The starting design is a 122-residue nanobody that sits against a mostly helical surface of an ArsR family transcriptional regulator from Pseudomonadota. All structures and outcomes here are computed predictions, not measurements.

Target sequence: MAIPLPAEGQPAVIKTDETFESAAELFRVMSAPMRLKIINCLCDGEKNVSYLLTRVHTTQPNMSQHLNTLYQAGLVAKRREGVQIFYRIADQRIVAICEAVCHDIAAKAAS

Starting design: QVQLQESGGGLVQPGGSLRLSCAASGFTFSNYSMYWVRQAPEKGLEWVSTILWLTGSTYYKDSVKGRFTVSRDNAKNTLYLQMNSLKPEDAAQYYCARLRLFADPPEIFGYRGQGTQVTVSS

Predicted structure:
Amino acid sequence: MAIPLPAEGQPAVIKTDETFESAAELFRVMSAPMRLKIINCLCDGEKNVSYLLTRVHTTQPNMSQHLNTLYQAGLVAKRREGVQIFYRIADQRIVAICEAVCHDIAAKAAS
Amino acid sequence: QVQLQESGGGLVQPGGSLRLSCAASGFTFSNYSMYWVRQAPEKGLEWVSTILWLTGSTYYKDSVKGRFTVSRDNAKNTLYLQMNSLKPEDAAQYYCARLRLFADPPEIFGYRGQGTQVTVSS
């Protein structure tokens, strides 16, 4: 019994399953209102934790937990500058998703 | 910081054409969908057109479909609106905009320039 070798460039079945799981994780991480507020702040550029705390009403430990969740999911990146940590959007797809959610509201409000 | 600057407006007769430009800076232009909105005197903002960054898809308010064409040049950080067959009801201050995500109207179009005036008169 010989199994035919797969044709080159046929990875879709295996990658399709991983693709669904990856997409589901992205939506799960984005589904928290607190994390959406953080993403919104980062759309205007890189921000440190102190700035985020002035704009998003929460405690420092809770902010750090949400930022770590975003970071571990690859949606934001960070850099250290002295004792401060600055975050920025690393996966631009989250902006496109937010734009899609907001588009109908924006179009109706301006008509 | 986000900066947008519209140009290309002017006075035209009904049936005429204009091409608006919008120069963008202070953000990665190619990573954001862009909008054209307009405001006539004593009226609210009116959405005109959208071009999505991810797919390049374009959308238009029904009253301008077939007459207006939105486009962008990411290498020049510039958004365009070609307006043909202009009507008196198209007269307005035109703005290019980037969404301020999750803002309440009208602030959802909060990133916009000074605008450029389009006047249509016989």

Residues are numbered sequentially along each chain, not by an antibody scheme. The binder's CDR1 and CDR2 loops meet target Gln92, Glu99 and His103, while CDR3 reaches target Asp44 and covers a hydrophobic patch around Cys98, Cys102 and Ala106. Each candidate makes one change to the best design so far and is compared with it.

## Candidate 1: Trp53→Ile

For Trp53→Ile, the predicted verdict is an impaired binder. In CDR2, Trp53 rests against target Gln92 and Ala96 and hydrogen-bonds to Glu99. Isoleucine is smaller and cannot form that bond, which may matter in this setting, but the variant has no reliable pose to inspect.

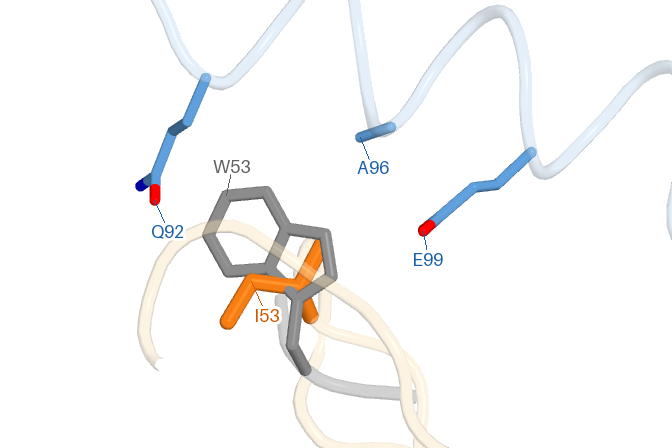
Trp53→Ile, with the old side chain gray, the new one orange, and target Gln92, Ala96 and Glu99 blue. Throughout, dashed lines are the polar contacts of just the one model drawn; a bond that most other predictions lack is treated as absent in the text.

## Candidate 2: Tyr35→Phe

With Tyr35→Phe in place, predicted binding stays about level. Removing the hydroxyl from this CDR1 ring costs a hydrogen bond to target His103 but preserves the packing. Binder Thr50 now bonds to that histidine and binder Leu99 meets target Cys102, perhaps compensating. The change is not kept.

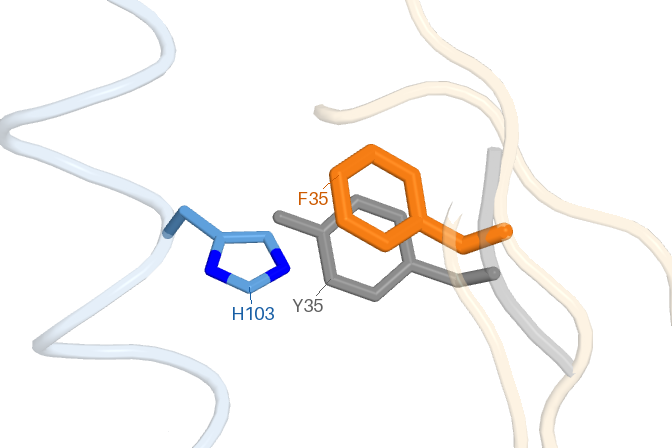
Tyr35→Phe beside target His103.

## Candidate 3: Trp53→Tyr

Following Trp53→Tyr, the nanobody is expected to bind less tightly. Its placement is uncertain, but tyrosine may not reproduce the way tryptophan covers target Gln92 and Ala96 while bonding to Glu99.

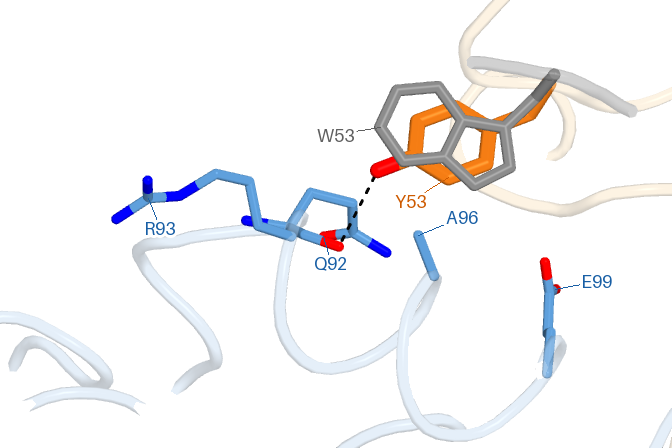
Trp53→Tyr with target Gln92, Arg93, Ala96 and Glu99.

## Candidate 4: Tyr111→Leu

Against this target, Tyr111→Leu is modelled as a worse binder. Tyr111 in CDR3 hydrogen-bonds to target Asp44. No dependable structure emerges, though leucine's lack of a hydroxyl is a plausible cause.

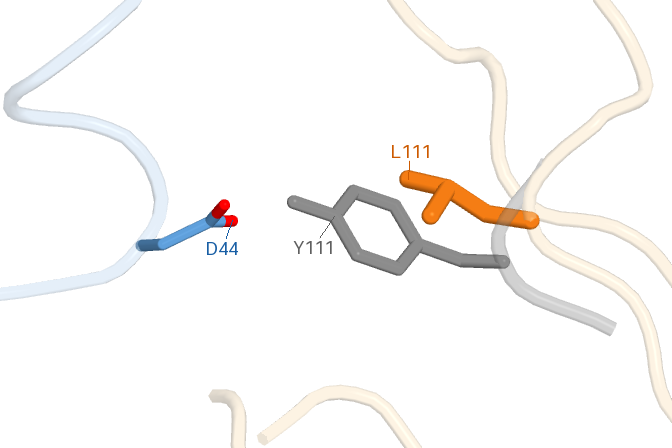
Tyr111→Leu beside target Asp44.

## Candidate 5: Ser33→Leu

For Ser33→Leu, the computed verdict is a severely impaired binder. Ser33 in CDR1 hydrogen-bonds to target Glu99 through both backbone and side chain. The variant cannot be placed reliably; leucine removes the hydroxyl and probably crowds the carboxylate.

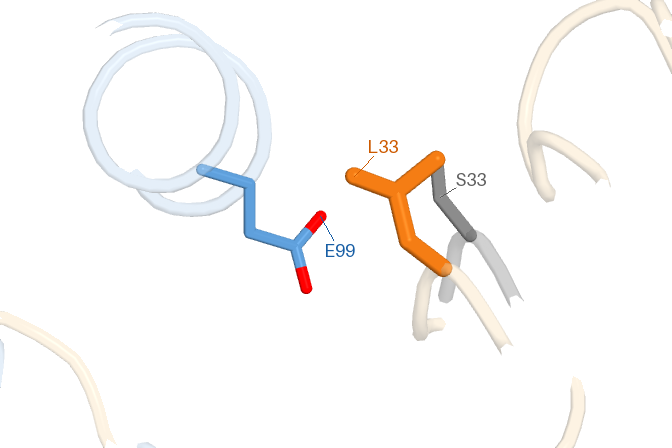
Ser33→Leu beside target Glu99.

## Candidate 6: Leu99→Pro

With Leu99→Pro in place, predicted binding falls sharply. Binder Leu99 only grazes target Glu99, Cys102 and Ala106, so direct contacts explain little. The new pose is unresolved, but leucine may help shape CDR3 in a way that rigid proline cannot.

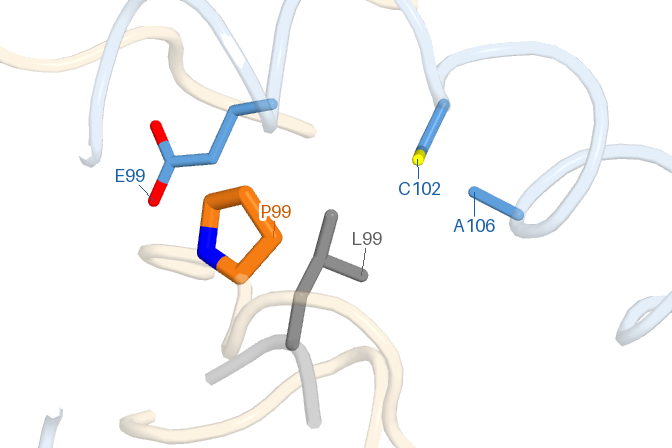
Leu99→Pro with target Glu99, Cys102 and Ala106.

## Candidate 7: Ile108→Leu

Following Ile108→Leu, weaker binding is expected. Ile108 in CDR3 lies against target Ala106. Leucine has the same size but different branching, so shape may matter, although no trustworthy pose confirms this.

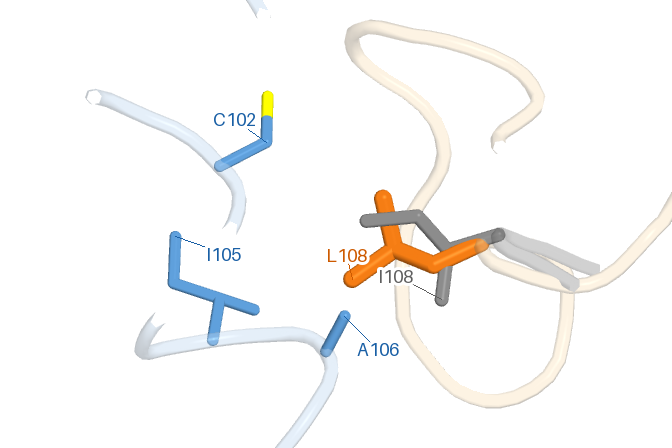
Ile108→Leu with target Cys102, Ile105 and Ala106.

## Candidate 8: Arg100→Tyr

The Arg100→Tyr variant is modelled as a far worse binder. This CDR3 arginine has no consistent target contact and the variant's placement is unclear, so contacts do not explain the loss.

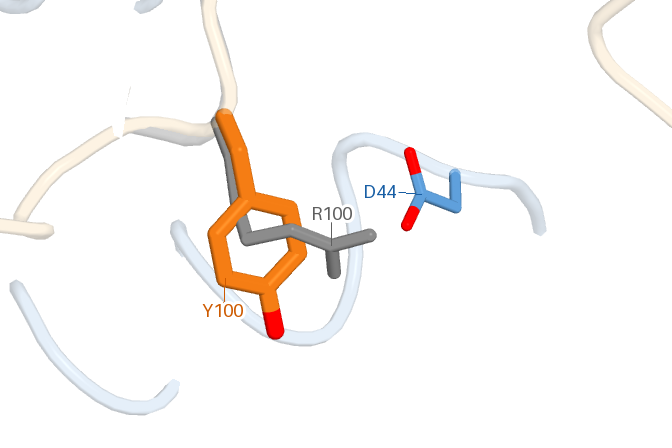
Arg100→Tyr with target Asp44.

## Candidate 9: Thr50→Ser

For Thr50→Ser, the predicted verdict is an improved binder. Thr50 in CDR2 presses against target His103, whereas serine, a methyl group smaller, only brushes it. Reduced contact does not itself explain the gain, though the histidine may benefit from extra room. This becomes the best design so far.

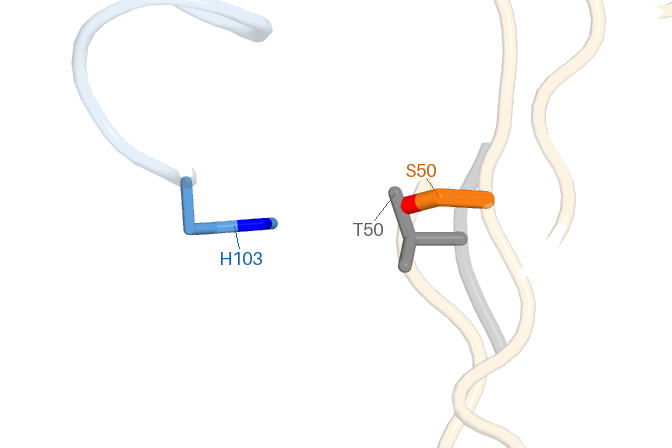
Thr50→Ser beside target His103.

## Candidate 10: Leu101→Ile

With Leu101→Ile in place, computed binding drops steeply. Leu101 in CDR3 nestles against target Cys98, Glu99 and Cys102. The variant finds no convincing position, perhaps because branching next to the backbone fits this helix face poorly.

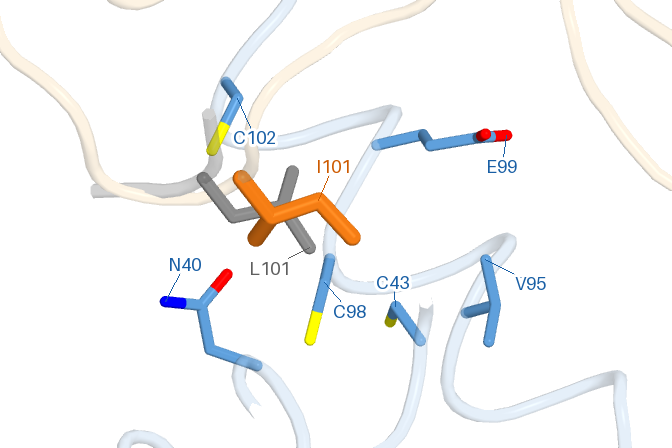
Leu101→Ile with target residues including Cys98, Glu99 and Cys102.

## Candidate 11: Phe109→Ile

Following Phe109→Ile, the nanobody is predicted to bind far less tightly. Phe109 in CDR3 covers target Ala106. Isoleucine may lack the reach and flat face needed over so small a residue, but its contacts cannot be established.

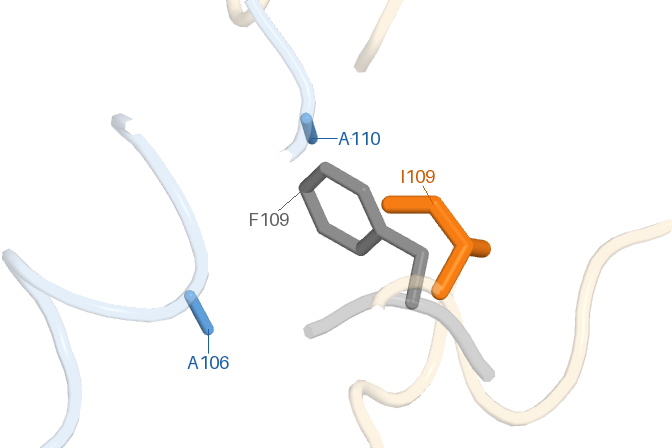
Phe109→Ile with target Ala106 and Ala110.

## Candidate 12: Leu99→Val

Against this target, Leu99→Val is modelled as a much poorer binder. The leucine only skims target Cys102 and Ala106, and valine yields no reliable arrangement. As with proline, an effect on loop shape is possible.

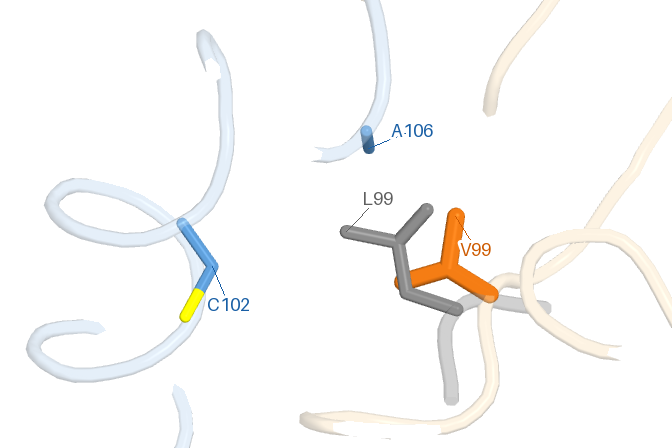
Leu99→Val with target Cys102 and Ala106.

## Candidate 13: Tyr35→Ile

For Tyr35→Ile, the computed verdict is a greatly impaired binder. With Ser50 present, Tyr35 has only marginal contact with target His103, and the variant's pose is undetermined. Since phenylalanine is tolerated in candidate 2, the aromatic ring seems to matter.

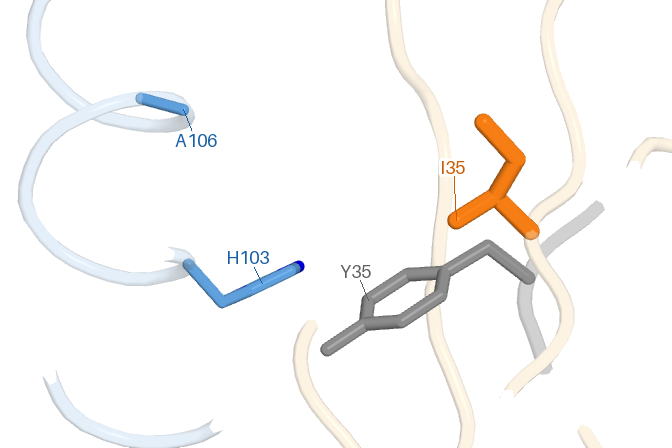
Tyr35→Ile with target His103 and Ala106.

## Candidate 14: Phe109→Tyr

With Phe109→Tyr in place, predicted binding falls. The ring trades its contact with target Ala106 for packing and a hydrogen bond at target His103, which binder Tyr35, Trp47 and Leu99 now also press against. Covering the alanine may be worth more than these additions.

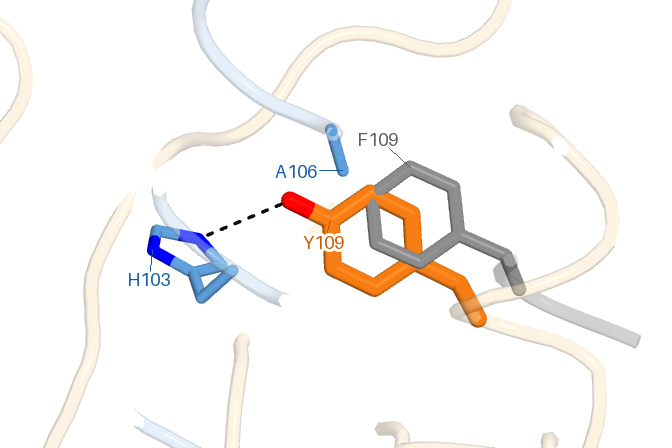
Phe109→Tyr with target His103 and Ala106.

## Candidate 15: Leu101→Pro

Following Leu101→Pro, much weaker binding is expected. No clear pose results. Proline restricts the backbone and, like isoleucine, presumably cannot match leucine's fit against target Cys98, Glu99 and Cys102.

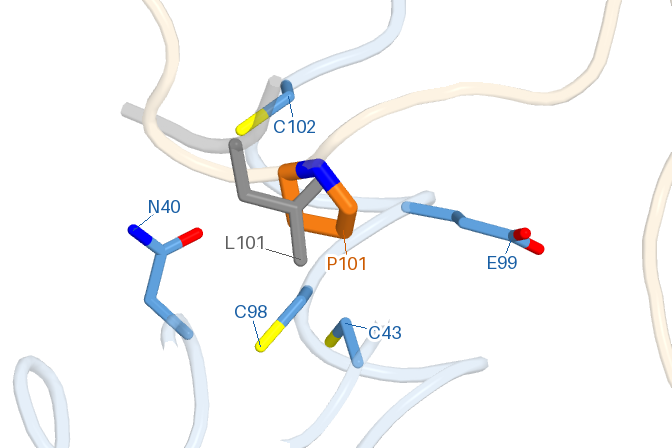
Leu101→Pro with target residues including Cys98, Glu99 and Cys102.

## Candidate 16: Tyr35→Phe

The Tyr35→Phe variant, now alongside Ser50, is modelled as a better binder than the best design so far. Phenylalanine settles against target His103, which tyrosine scarcely reaches. Binder Ser50 gains packing and a hydrogen bond there, and binder Tyr59 joins in. The same change is neutral with Thr50, suggesting that the two smaller side chains together accommodate the histidine. Phe35 is carried forward.

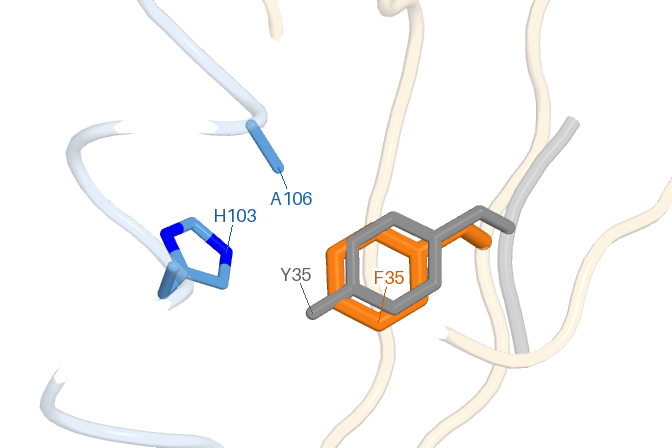
Tyr35→Phe with target His103 and Ala106.

## Candidate 17: Trp53→Ile

For Trp53→Ile, now alongside Phe35 and Ser50, the predicted verdict is an improved binder. Isoleucine retains contact with target Ala96 but gives up Gln92 and the bond to Glu99. Binder Asn31 loses its backbone bond to target Gln92, and binder Tyr32 its packing against target Cys43.

In exchange, binder Ser33, Phe35 and Leu52 gain packing against target Glu99, Ala106 and Ala100, respectively. Given the loss in candidate 1, the smaller residue may allow closer seating only once the contacts around target His103 are reshaped. Ile53 is kept.

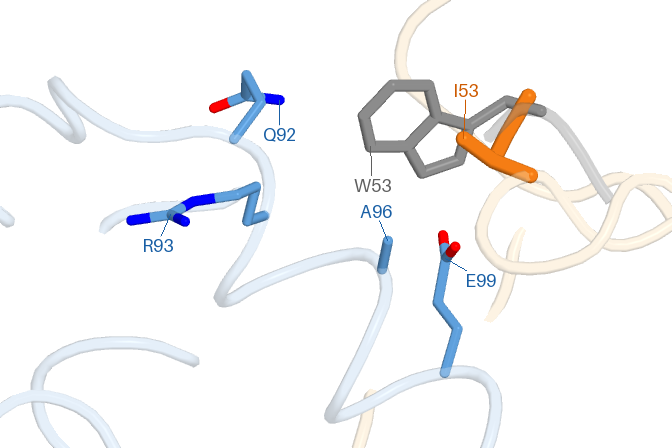
Trp53→Ile with target Gln92, Arg93, Ala96 and Glu99.

## Candidate 18: Tyr32→Glu

With Tyr32→Glu in place, computed binding falls heavily. Tyr32 in CDR1 donates a hydrogen bond to the backbone of target Cys43 and leans on target Val95. The variant has no credible pose of its own; a charged carboxylate is probably unsuited to either role.

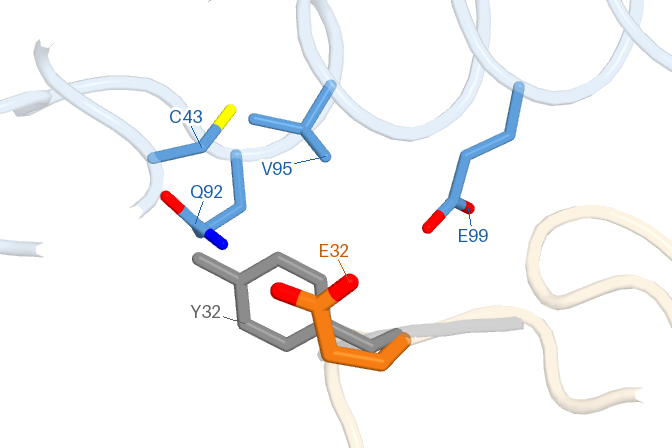
Tyr32→Glu laid onto the earlier design's pose, with target Cys43, Gln92, Val95 and Glu99.

## Candidate 19: Ser50→Thr

Following Ser50→Thr, the nanobody is expected to bind less tightly. Both residues touch and hydrogen-bond to target His103, but their neighbours shift. Binder Phe35 and Trp47 lose target Ala106, and binder Leu52 loses target His103. Binder Trp47, Leu99 and Phe109 gain target His103, Cys102 and Ala110, respectively. The added methyl seems to force a less favorable seating, and Ser50 stays.

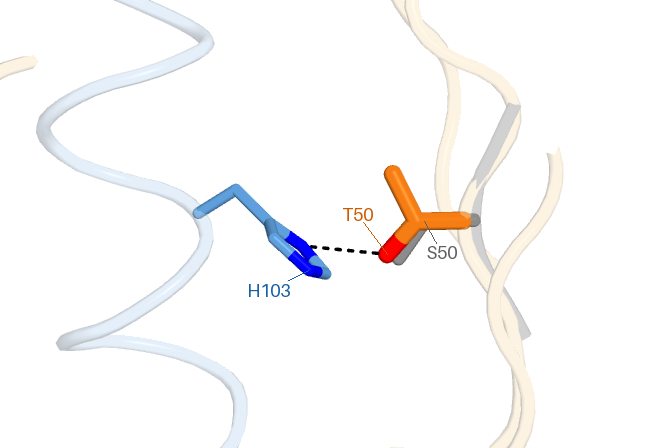
Ser50→Thr beside target His103.

## The best design and what the target wants

The best design overall is candidate 17, combining Tyr35→Phe, Thr50→Ser and Trp53→Ile. It is predicted to bind far better than the start, with moderate confidence in its modelled interface.

Final design: QVQLQESGGGLVQPGGSLRLSCAASGFTFSNYSMFWVRQAPEKGLEWVSSILILTGSTYYKDSVKGRFTVSRDNAKNTLYLQMNSLKPEDAAQYYCARLRLFADPPEIFGYRGQGTQVTVSS

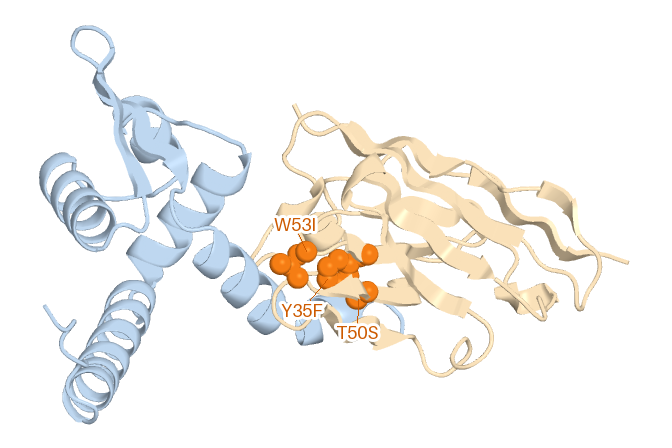
The final complex, with the target pale blue, the binder pale orange, and side chains that differ from the start as orange spheres.

The predictions favor closely fitted hydrophobic side chains in CDR3: Leu101 and Phe102 over target Cys98 and Cys102, and Ile108 and Phe109 over target Ala106. They also favor keeping polar anchors: binder Ser33 to target Glu99, binder Tyr32 to the backbone of target Cys43, and binder Tyr111 to target Asp44, beside the salt bridge from binder Arg98. Phe102 and Arg98 are never varied, so their roles rest on modelled contacts alone.

Around target His103, the preferred binder pairing is a plain aromatic ring at 35 and a small hydroxyl side chain at 50. With that pair present, compact isoleucine suits position 53, so a rejected change can merit another try in new surroundings.

The predictions argue against bulk at binder position 33, negative charge at 32, altered branching at 101 or 108, proline at 99 or 101, loss of the ring at 35 or 109, and a hydroxyl at 109. They also favor leaving binder Leu99 and Arg100 alone, however little these touch the target.